The target is the MGS-like domain of the carbamoyl phosphate synthase large chain from Caldanaerobacter subterraneus subsp. tengcongensis.

Target sequence: LKIPKKGKILLSIAERDFQEAVSLVEKLQSLGYEIYATYRTGKYFSLMGIHANIMSLDHAIKLLKNGYFDAVVNTPTKGKKPDNAGFKLRRTAVEYRIPLFTSIDTIKAALNAVSKVNVNGLSVLSMNEYQEIQKDNVKNLVL

Starting binder sequence: QDLSNVSPEIRGRYILQFLRLEPEVDDDDPDAQERYFGPAGRARIRAFRRFVAENPSGDAEPAELEAYLDAA

Folding the sequences together gives this model.
Amino acid sequence: LKIPKKGKILLSIAERDFQEAVSLVEKLQSLGYEIYATYRTGKYFSLMGIHANIMSLDHAIKLLKNGYFDAVVNTPTKGKKPDNAGFKLRRTAVEYRIPLFTSIDTIKAALNAVSKVNVNGLSVLSMNEYQEIQKDNVKNLVL
Amino acid sequence: QDLSNVSPEIRGRYILQFLRLEPEVDDDDPDAQERYFGPAGRARIRAFRRFVAENPSGDAEPAELEAYLDAA
């Protein structure tokens, strides 16, 4: 089992999670992932000086349907505010079986679990251990 | 503007102040691209980044950021 060296991650993050998302994005970029964001999240990353590939919601949905992204990180907004973009992203990711993380903590945990298996270049993982890790980390994923 | 000399915590505090000054639109809104990345939106991002670079210690008051953005 081996962590992919490269992947394409779409982020669309609620404001309350923006600061926590910075450390996540920096970690993902250090591991070689390409970072994509819809406009609101892209503005936040631009304010932070974080490079991301920024795109419209409509374009992101087309790419999701075509299997372009390896994962989606979308945290829902809180309160009575509409979350039309978030709803569309979550529904599309589920429908097209794209891994979906709805909190910063869950994707961080998934990355840490894979890293523990690969520590010190001794990355031997039995199929049973891999399946147990995947079961523990499945939230909104449909496999 | 190089923000690498400003800690993530200080940048984050200024960003929260900045976000309080701007109404947000959902990304499904047809005006989202123009609102966030039209010429005025980009100019405000550049002004914000300049302000942060000029105030790396985090001591600036929220009103100073607002005045800076209004003047830019």

All structures and binding outcomes here were predicted by computation, and none was measured in an experiment.

The first trial changed R to E at position 11, in the binder's first helix. R11 had rested against the target's M48 and hydrogen-bonded to its backbone. With this edit included, the binder was predicted to underperform the starting design, which remained the current lead. E11 only grazed the target's L47. Glutamate is shorter than arginine and cannot donate a hydrogen bond to a backbone carbonyl, and the loss of the hold on M48 probably accounted for the decline.

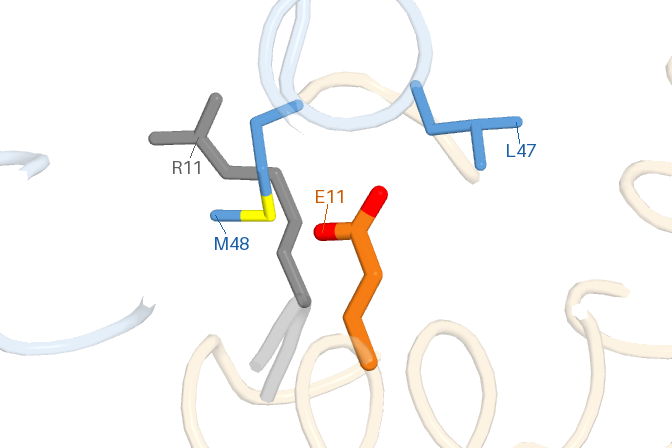
R to E at position 11 beside the target's L47 and M48, with the old side chain in gray, the new one in orange and target residues in blue. Throughout, dashed lines are the polar contacts of just the one model drawn; some don't hold up in repeat predictions, and the text doesn't count them.

The second trial combined Q to R at position 33, in the second helix, with R to S at position 49, in the third. Q33 had lain against the target's Y39 and hydrogen-bonded to it, while R49 had bonded to the backbone of the target's S46. In short, the prediction was better binding, and the pair entered the current lead. R33 still lay against Y39, though without the hydrogen bond, and S49 made no lasting contact. The binder's L3 and L16 also gained nonpolar contacts. Arginine's flat, charged end suits an aromatic ring, which may have helped, but the trial could not apportion the gain between the edits.

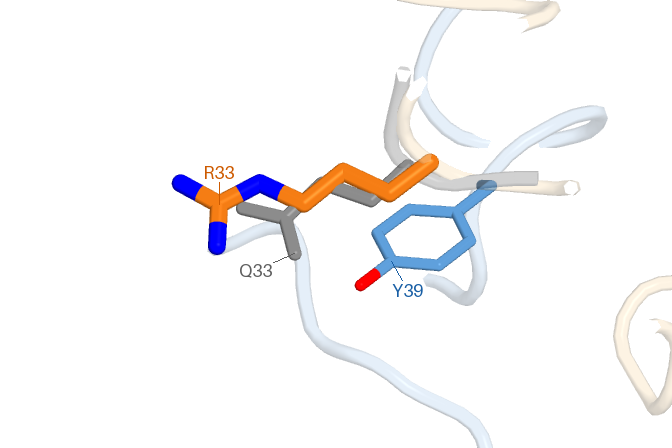
Q to R at position 33, shown with the target's Y39.

Next came R to M at position 13, in the first helix, together with R to K at position 33. R13 had only brushed the target's Q19, and R33 had leaned on Y39. The modelled interface was poorer than that of the current lead, and neither edit was kept. Both new residues touched the same partners as the old ones, so the contacts did not explain the result. Lysine may be an imperfect substitute for arginine against a ring, although the edit at position 13 could also have been responsible.

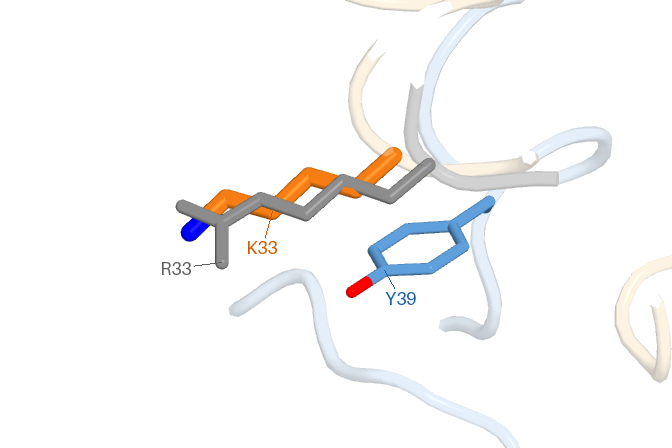
R to K at position 33, shown with the target's Y39.

The fourth trial changed I to T at position 45, in the third helix, where isoleucine had packed against the target's K43 and L47. The predicted effect on binding was neutral, and the current lead stood. T45 gave up that packing and formed a hydrogen bond to K43. A small hydroxyl-bearing side chain suits a lysine neighbor, and the polar contact apparently made up for the nonpolar ones.

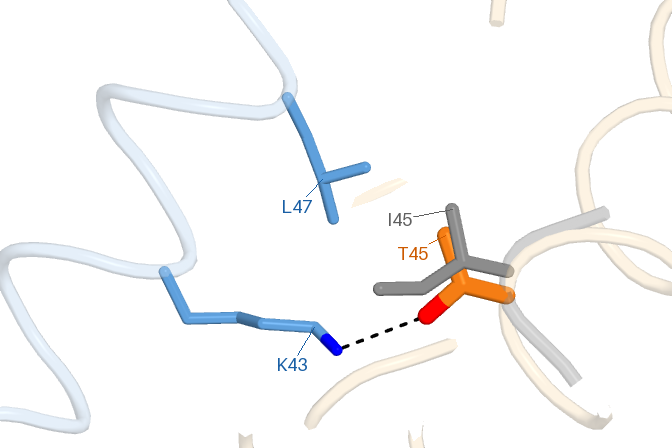
I to T at position 45, shown with the target's K43 and L47.

Two edits followed in the loop between the binder's first and second helices: E to K at position 22 and D to E at position 26. E22 had formed a salt bridge with the target's K43. D26 had sat against the target's N84 and A85 and bonded to their backbone, despite the like charge of D83 nearby. Carrying both edits, the binder was expected to fall far behind the current lead, and they were dropped. Neither new residue held a stable contact. The charge reversal removed a partner for K43, and the extra methylene at position 26 may have carried the carboxylate past its backbone partners. Either change could have been costly.

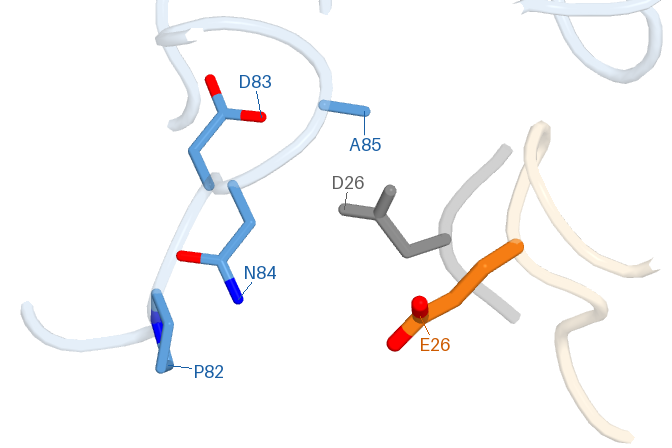
D to E at position 26, shown with the target's P82, D83, N84 and A85.

The sixth trial paired L to E at position 3, near the binder's N terminus, with F to L at position 37, in the second helix. L3 had touched the target's L47, and F37 had spanned the target's Y39, K43 and I54. The forecast, in brief, was much worse binding, so the current lead was unchanged. E3 found no regular partner, L37 reached only Y39, and the binder's R11 lost its bond to the M48 backbone. Leucine probably could not cover the surface that the ring had covered, and a carboxylate is a poor match for L47, but the two effects were not separated.

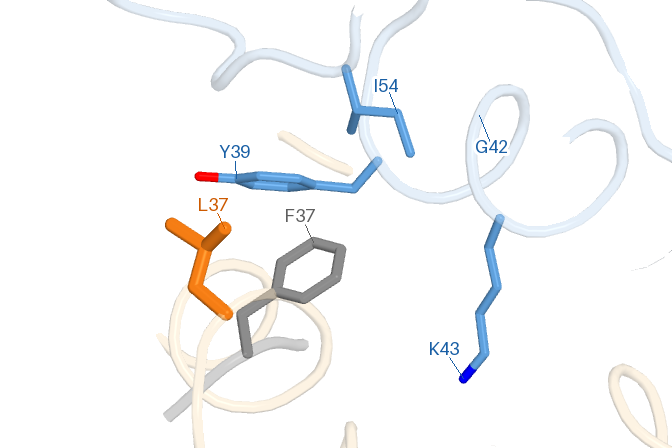
F to L at position 37, shown with the target's Y39, G42, K43 and I54.

The seventh trial changed R to W at position 11, again replacing the arginine that lay on the target's M48 and bonded to its backbone. The computed interface was less favorable than the current lead's, and the edit was set aside. W11 bonded to the backbone of the target's L47 and met Y130, Q134 and V138, near the target's C terminus, in an altered pose. Meanwhile the binder's L3 and I45 lost their contacts with L47. The bulky indole seemed to have traded the fit around L47 and M48 for a less useful one.

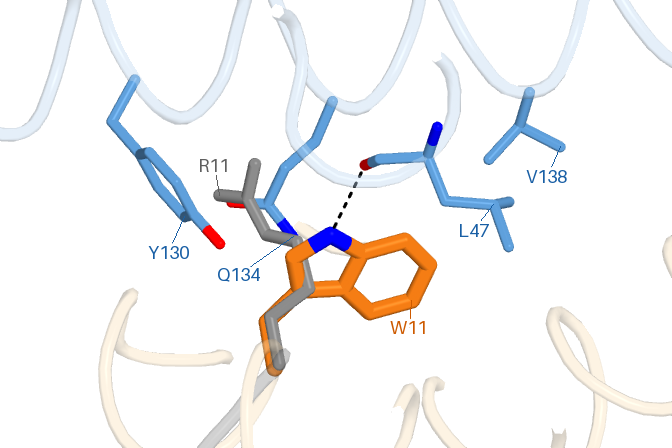
R to W at position 11, with the old binder laid onto the new pose and the target's L47, Y130, Q134 and V138 drawn.

The eighth trial joined I to T at position 45 with S to R at position 49. I45 had packed against the target's K43 and L47, while S49 had lacked a consistent partner. The predicted effect on binding was favorable, and this design became the current lead. T45 again hydrogen-bonded to K43, R49 lightly touched the target's S46 and L47, and the binder's F48 gained contact with L47. Because T45 alone had been neutral, the gain pointed to the restored arginine, at least in the company of threonine. Its length probably let it reach a target helix that serine could not. The salt bridge from the binder's E22 to K43 disappeared, which suggested that it was dispensable.

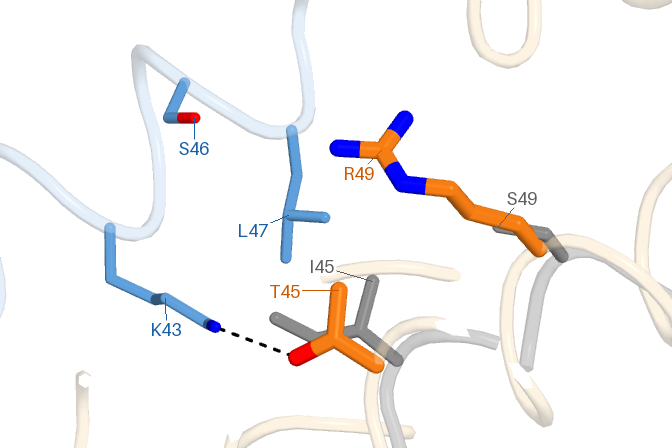
I to T at position 45 and S to R at position 49, shown with the target's K43, S46 and L47.

The next trial made R to A at position 11 and D to Y at position 28, in the loop after the first helix. R11 had held the target's M48. D28 had nestled among the target's L57, N84, A85 and K88, forming a salt bridge with K88 while lying near the like-charged D58. With these edits in place, the binder was predicted to trail the current lead, and both were discarded. A11 scarcely reached M48, and Y28 merely skimmed N84. Alanine was probably too short, and tyrosine uncharged and ill-shaped for the loop's site, though their separate costs were unknown.

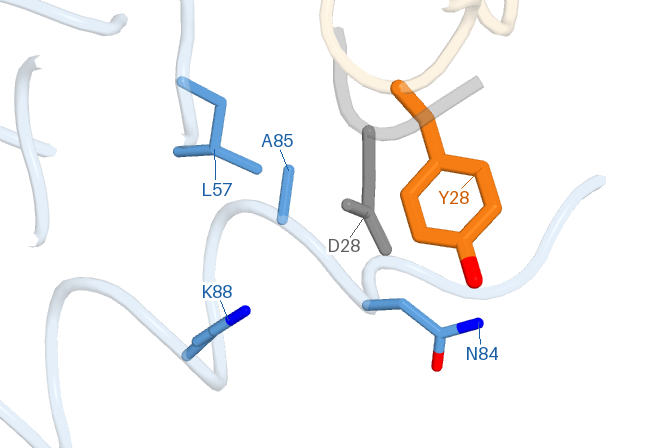
D to Y at position 28, shown with the target's L57, N84, A85 and K88.

The tenth trial combined L to F at position 19, in the first helix, with D to E at position 28. L19 had lain against the target's Y44, and D28 had occupied its site beside L57 and K88. Put briefly, binding was expected to be far worse, and the current lead stayed. F19 contacted the target's F18, R40 and K43 instead of Y44. E28 kept the salt bridge with K88, but the binder's D26 lost its hold on the target's N84. Preserving the charge was not enough to preserve the result, and either larger side chain might have displaced its neighbors.

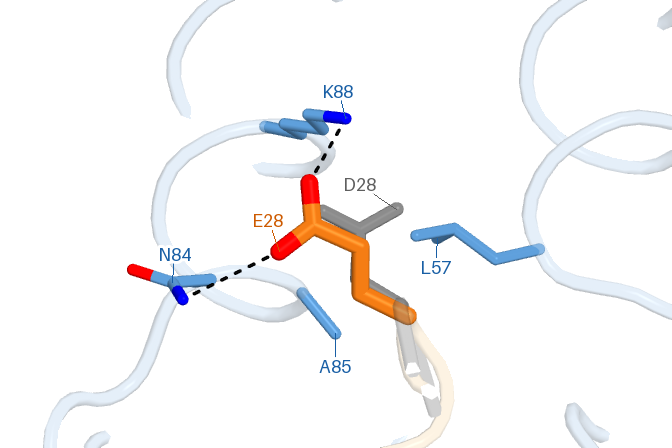
D to E at position 28, shown with the target's L57, N84, A85 and K88.

R to M at position 33 was then tried alone, replacing the arginine that lay against the target's Y39. The predicted interface ranked below that of the current lead, so arginine was retained. M33 also lay against Y39, and the binder's E22 regained its salt bridge with the target's K43, so lost contacts offered no explanation. Together with the earlier glutamine and lysine variants, the result suggested that the flat guanidinium group gave Y39 something that chain length alone did not.

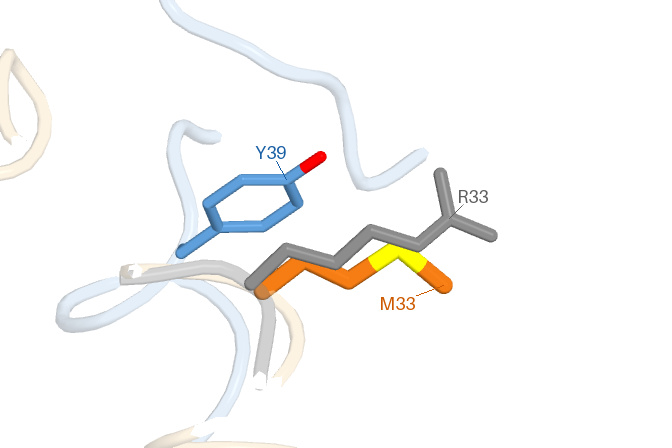
R to M at position 33, shown with the target's Y39.

The twelfth trial changed I to A at position 15, in the first helix. I15 had pressed against the target's Y44, L47 and M48. The computed effect on binding was favorable, and A15 was carried into the current lead. Alanine still touched Y44 and L47 but no longer M48. The binder's R11 moved its hydrogen bond from the backbone of M48 to that of L47, the backbone of its E9 bonded to the target's Q19, and its F18 gained contact with the target's K43. The smaller side chain probably allowed the whole helix to settle more comfortably against the target.

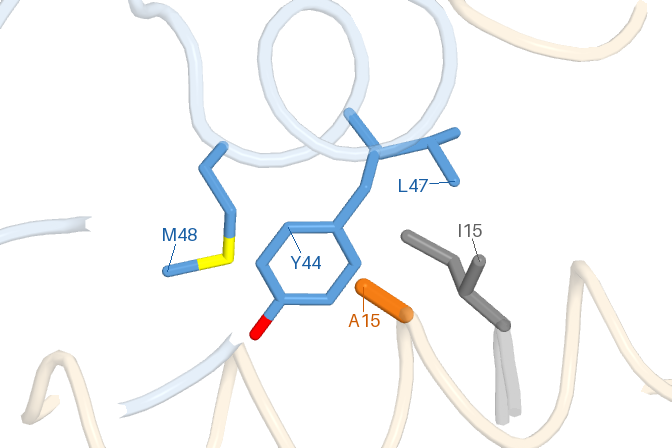
I to A at position 15, shown with the target's Y44, L47 and M48.

Two more edits in the first helix followed, E to G at position 9 and R to D at position 11. The backbone of E9 had bonded to the target's Q19, and R11 had bonded to the L47 backbone while resting on M48. With the pair included, the binder was predicted to fall well short of the current lead, and neither was adopted. Both positions lost regular contact, the pose changed, and the binder's D27 and D28 lost bonds to the backbone of the target's L57. Glycine can loosen a helix, and aspartate is short and poorly suited to M48, so both may have contributed.

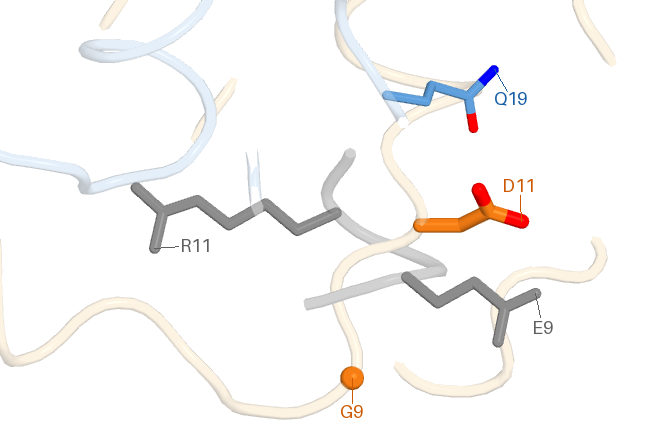
R to D at position 11 and E to G at position 9, with the old binder laid onto the new pose and the target's Q19 drawn.

The fourteenth trial paired R to A at position 13 with Y to F at position 36, in the second helix. R13 had barely reached the target's Q19. Y36 had lain against the target's Y39, R40 and K43, bonding to R40 and, through its own backbone, to K43. The summary prediction was no real change in binding, which left the current lead in place. A13 remained marginal, while F36 lost R40 but kept Y39, K43 and the backbone bond. Unless the edits offset each other, the ring mattered more than its hydroxyl, and position 13 contributed little.

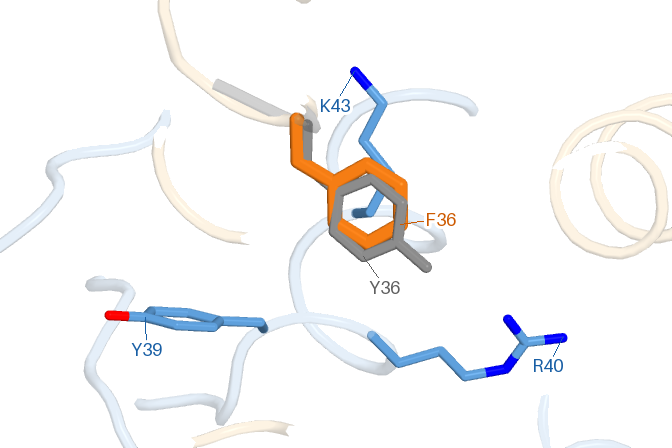
Y to F at position 36, shown with the target's Y39, R40 and K43.

The following trial made A to V at position 15 and S to G at position 57, in a binder loop. A15 had touched the target's Y44 and L47, whereas S57 had no persistent contact. The modelled interface was much poorer than the current lead's, and the edits were not kept. V15 reached M48 as isoleucine had, the bond from the binder's R11 returned to the M48 backbone, and the binder's F18 lost the target's K43. This reversal suggested that a branched side chain propped the helix away from its preferred seat. G57 made no contact either, but an effect on the binder's fold could not be excluded.

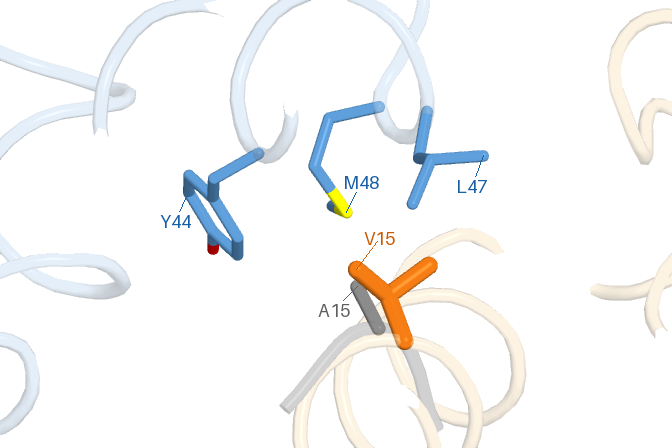
A to V at position 15, shown with the target's Y44, L47 and M48.

The sixteenth trial changed R to L at position 11, where arginine had rested on the target's M48 and bonded to the L47 backbone. The predicted effect on binding was neutral, so the current lead kept R11. L11 preserved the packing on M48 without a hydrogen bond, and the binder's R49 shifted its own bond from the S46 backbone to that of L47. Of the replacements tried at position 11, only leucine stayed firmly against M48, which suggested that this nonpolar contact mattered more than a positive charge.

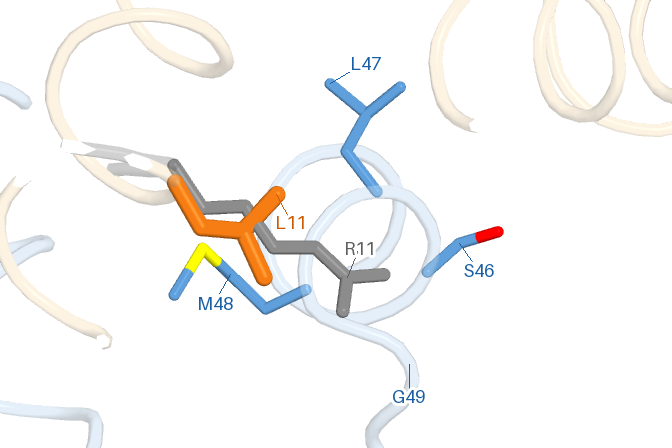
R to L at position 11, shown with the target's S46, L47, M48 and G49.

The best design overall came from the twelfth trial. It differed from the start by I to A at position 15, Q to R at position 33 and I to T at position 45, with position 49 restored to arginine. It was predicted to bind far better than the starting design, with a confidently modelled interface.

Final binder sequence: QDLSNVSPEIRGRYALQFLRLEPEVDDDDPDARERYFGPAGRARTRAFRRFVAENPSGDAEPAELEAYLDAA

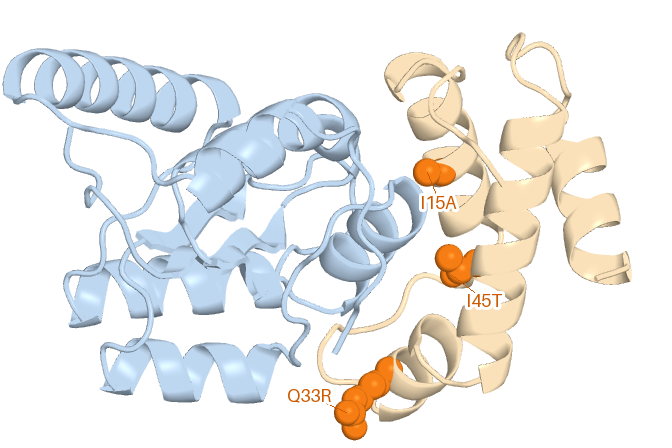
The whole final complex, with the target in pale blue, the binder in pale orange and the side chains that differ from the start as orange spheres.

The predictions favored a binder fitted closely around the target's helix from Y39 to M48. They favored alanine at binder position 15, facing the target's Y44 and L47, and arginine or leucine at position 11 to cover M48. Around the target's Y39 and K43, they favored arginine at position 33 and aromatic rings at 36 and 37, with the hydroxyl at 36 apparently optional. Threonine at 45 paired with K43 and did about as well as isoleucine, while arginine at 49 reached the target's S46 backbone. The binder's D27, never edited, and D28 tied its loop to the target's T38 to R40 and to L57 and D58.

The predictions disfavored glutamate or tryptophan at binder position 11, methionine at 33 and isoleucine at 15. On the less certain evidence of paired edits, they also argued against alanine or aspartate at 11, valine at 15, phenylalanine at 19, leucine at 37 and anything longer than aspartate at 26 or 28.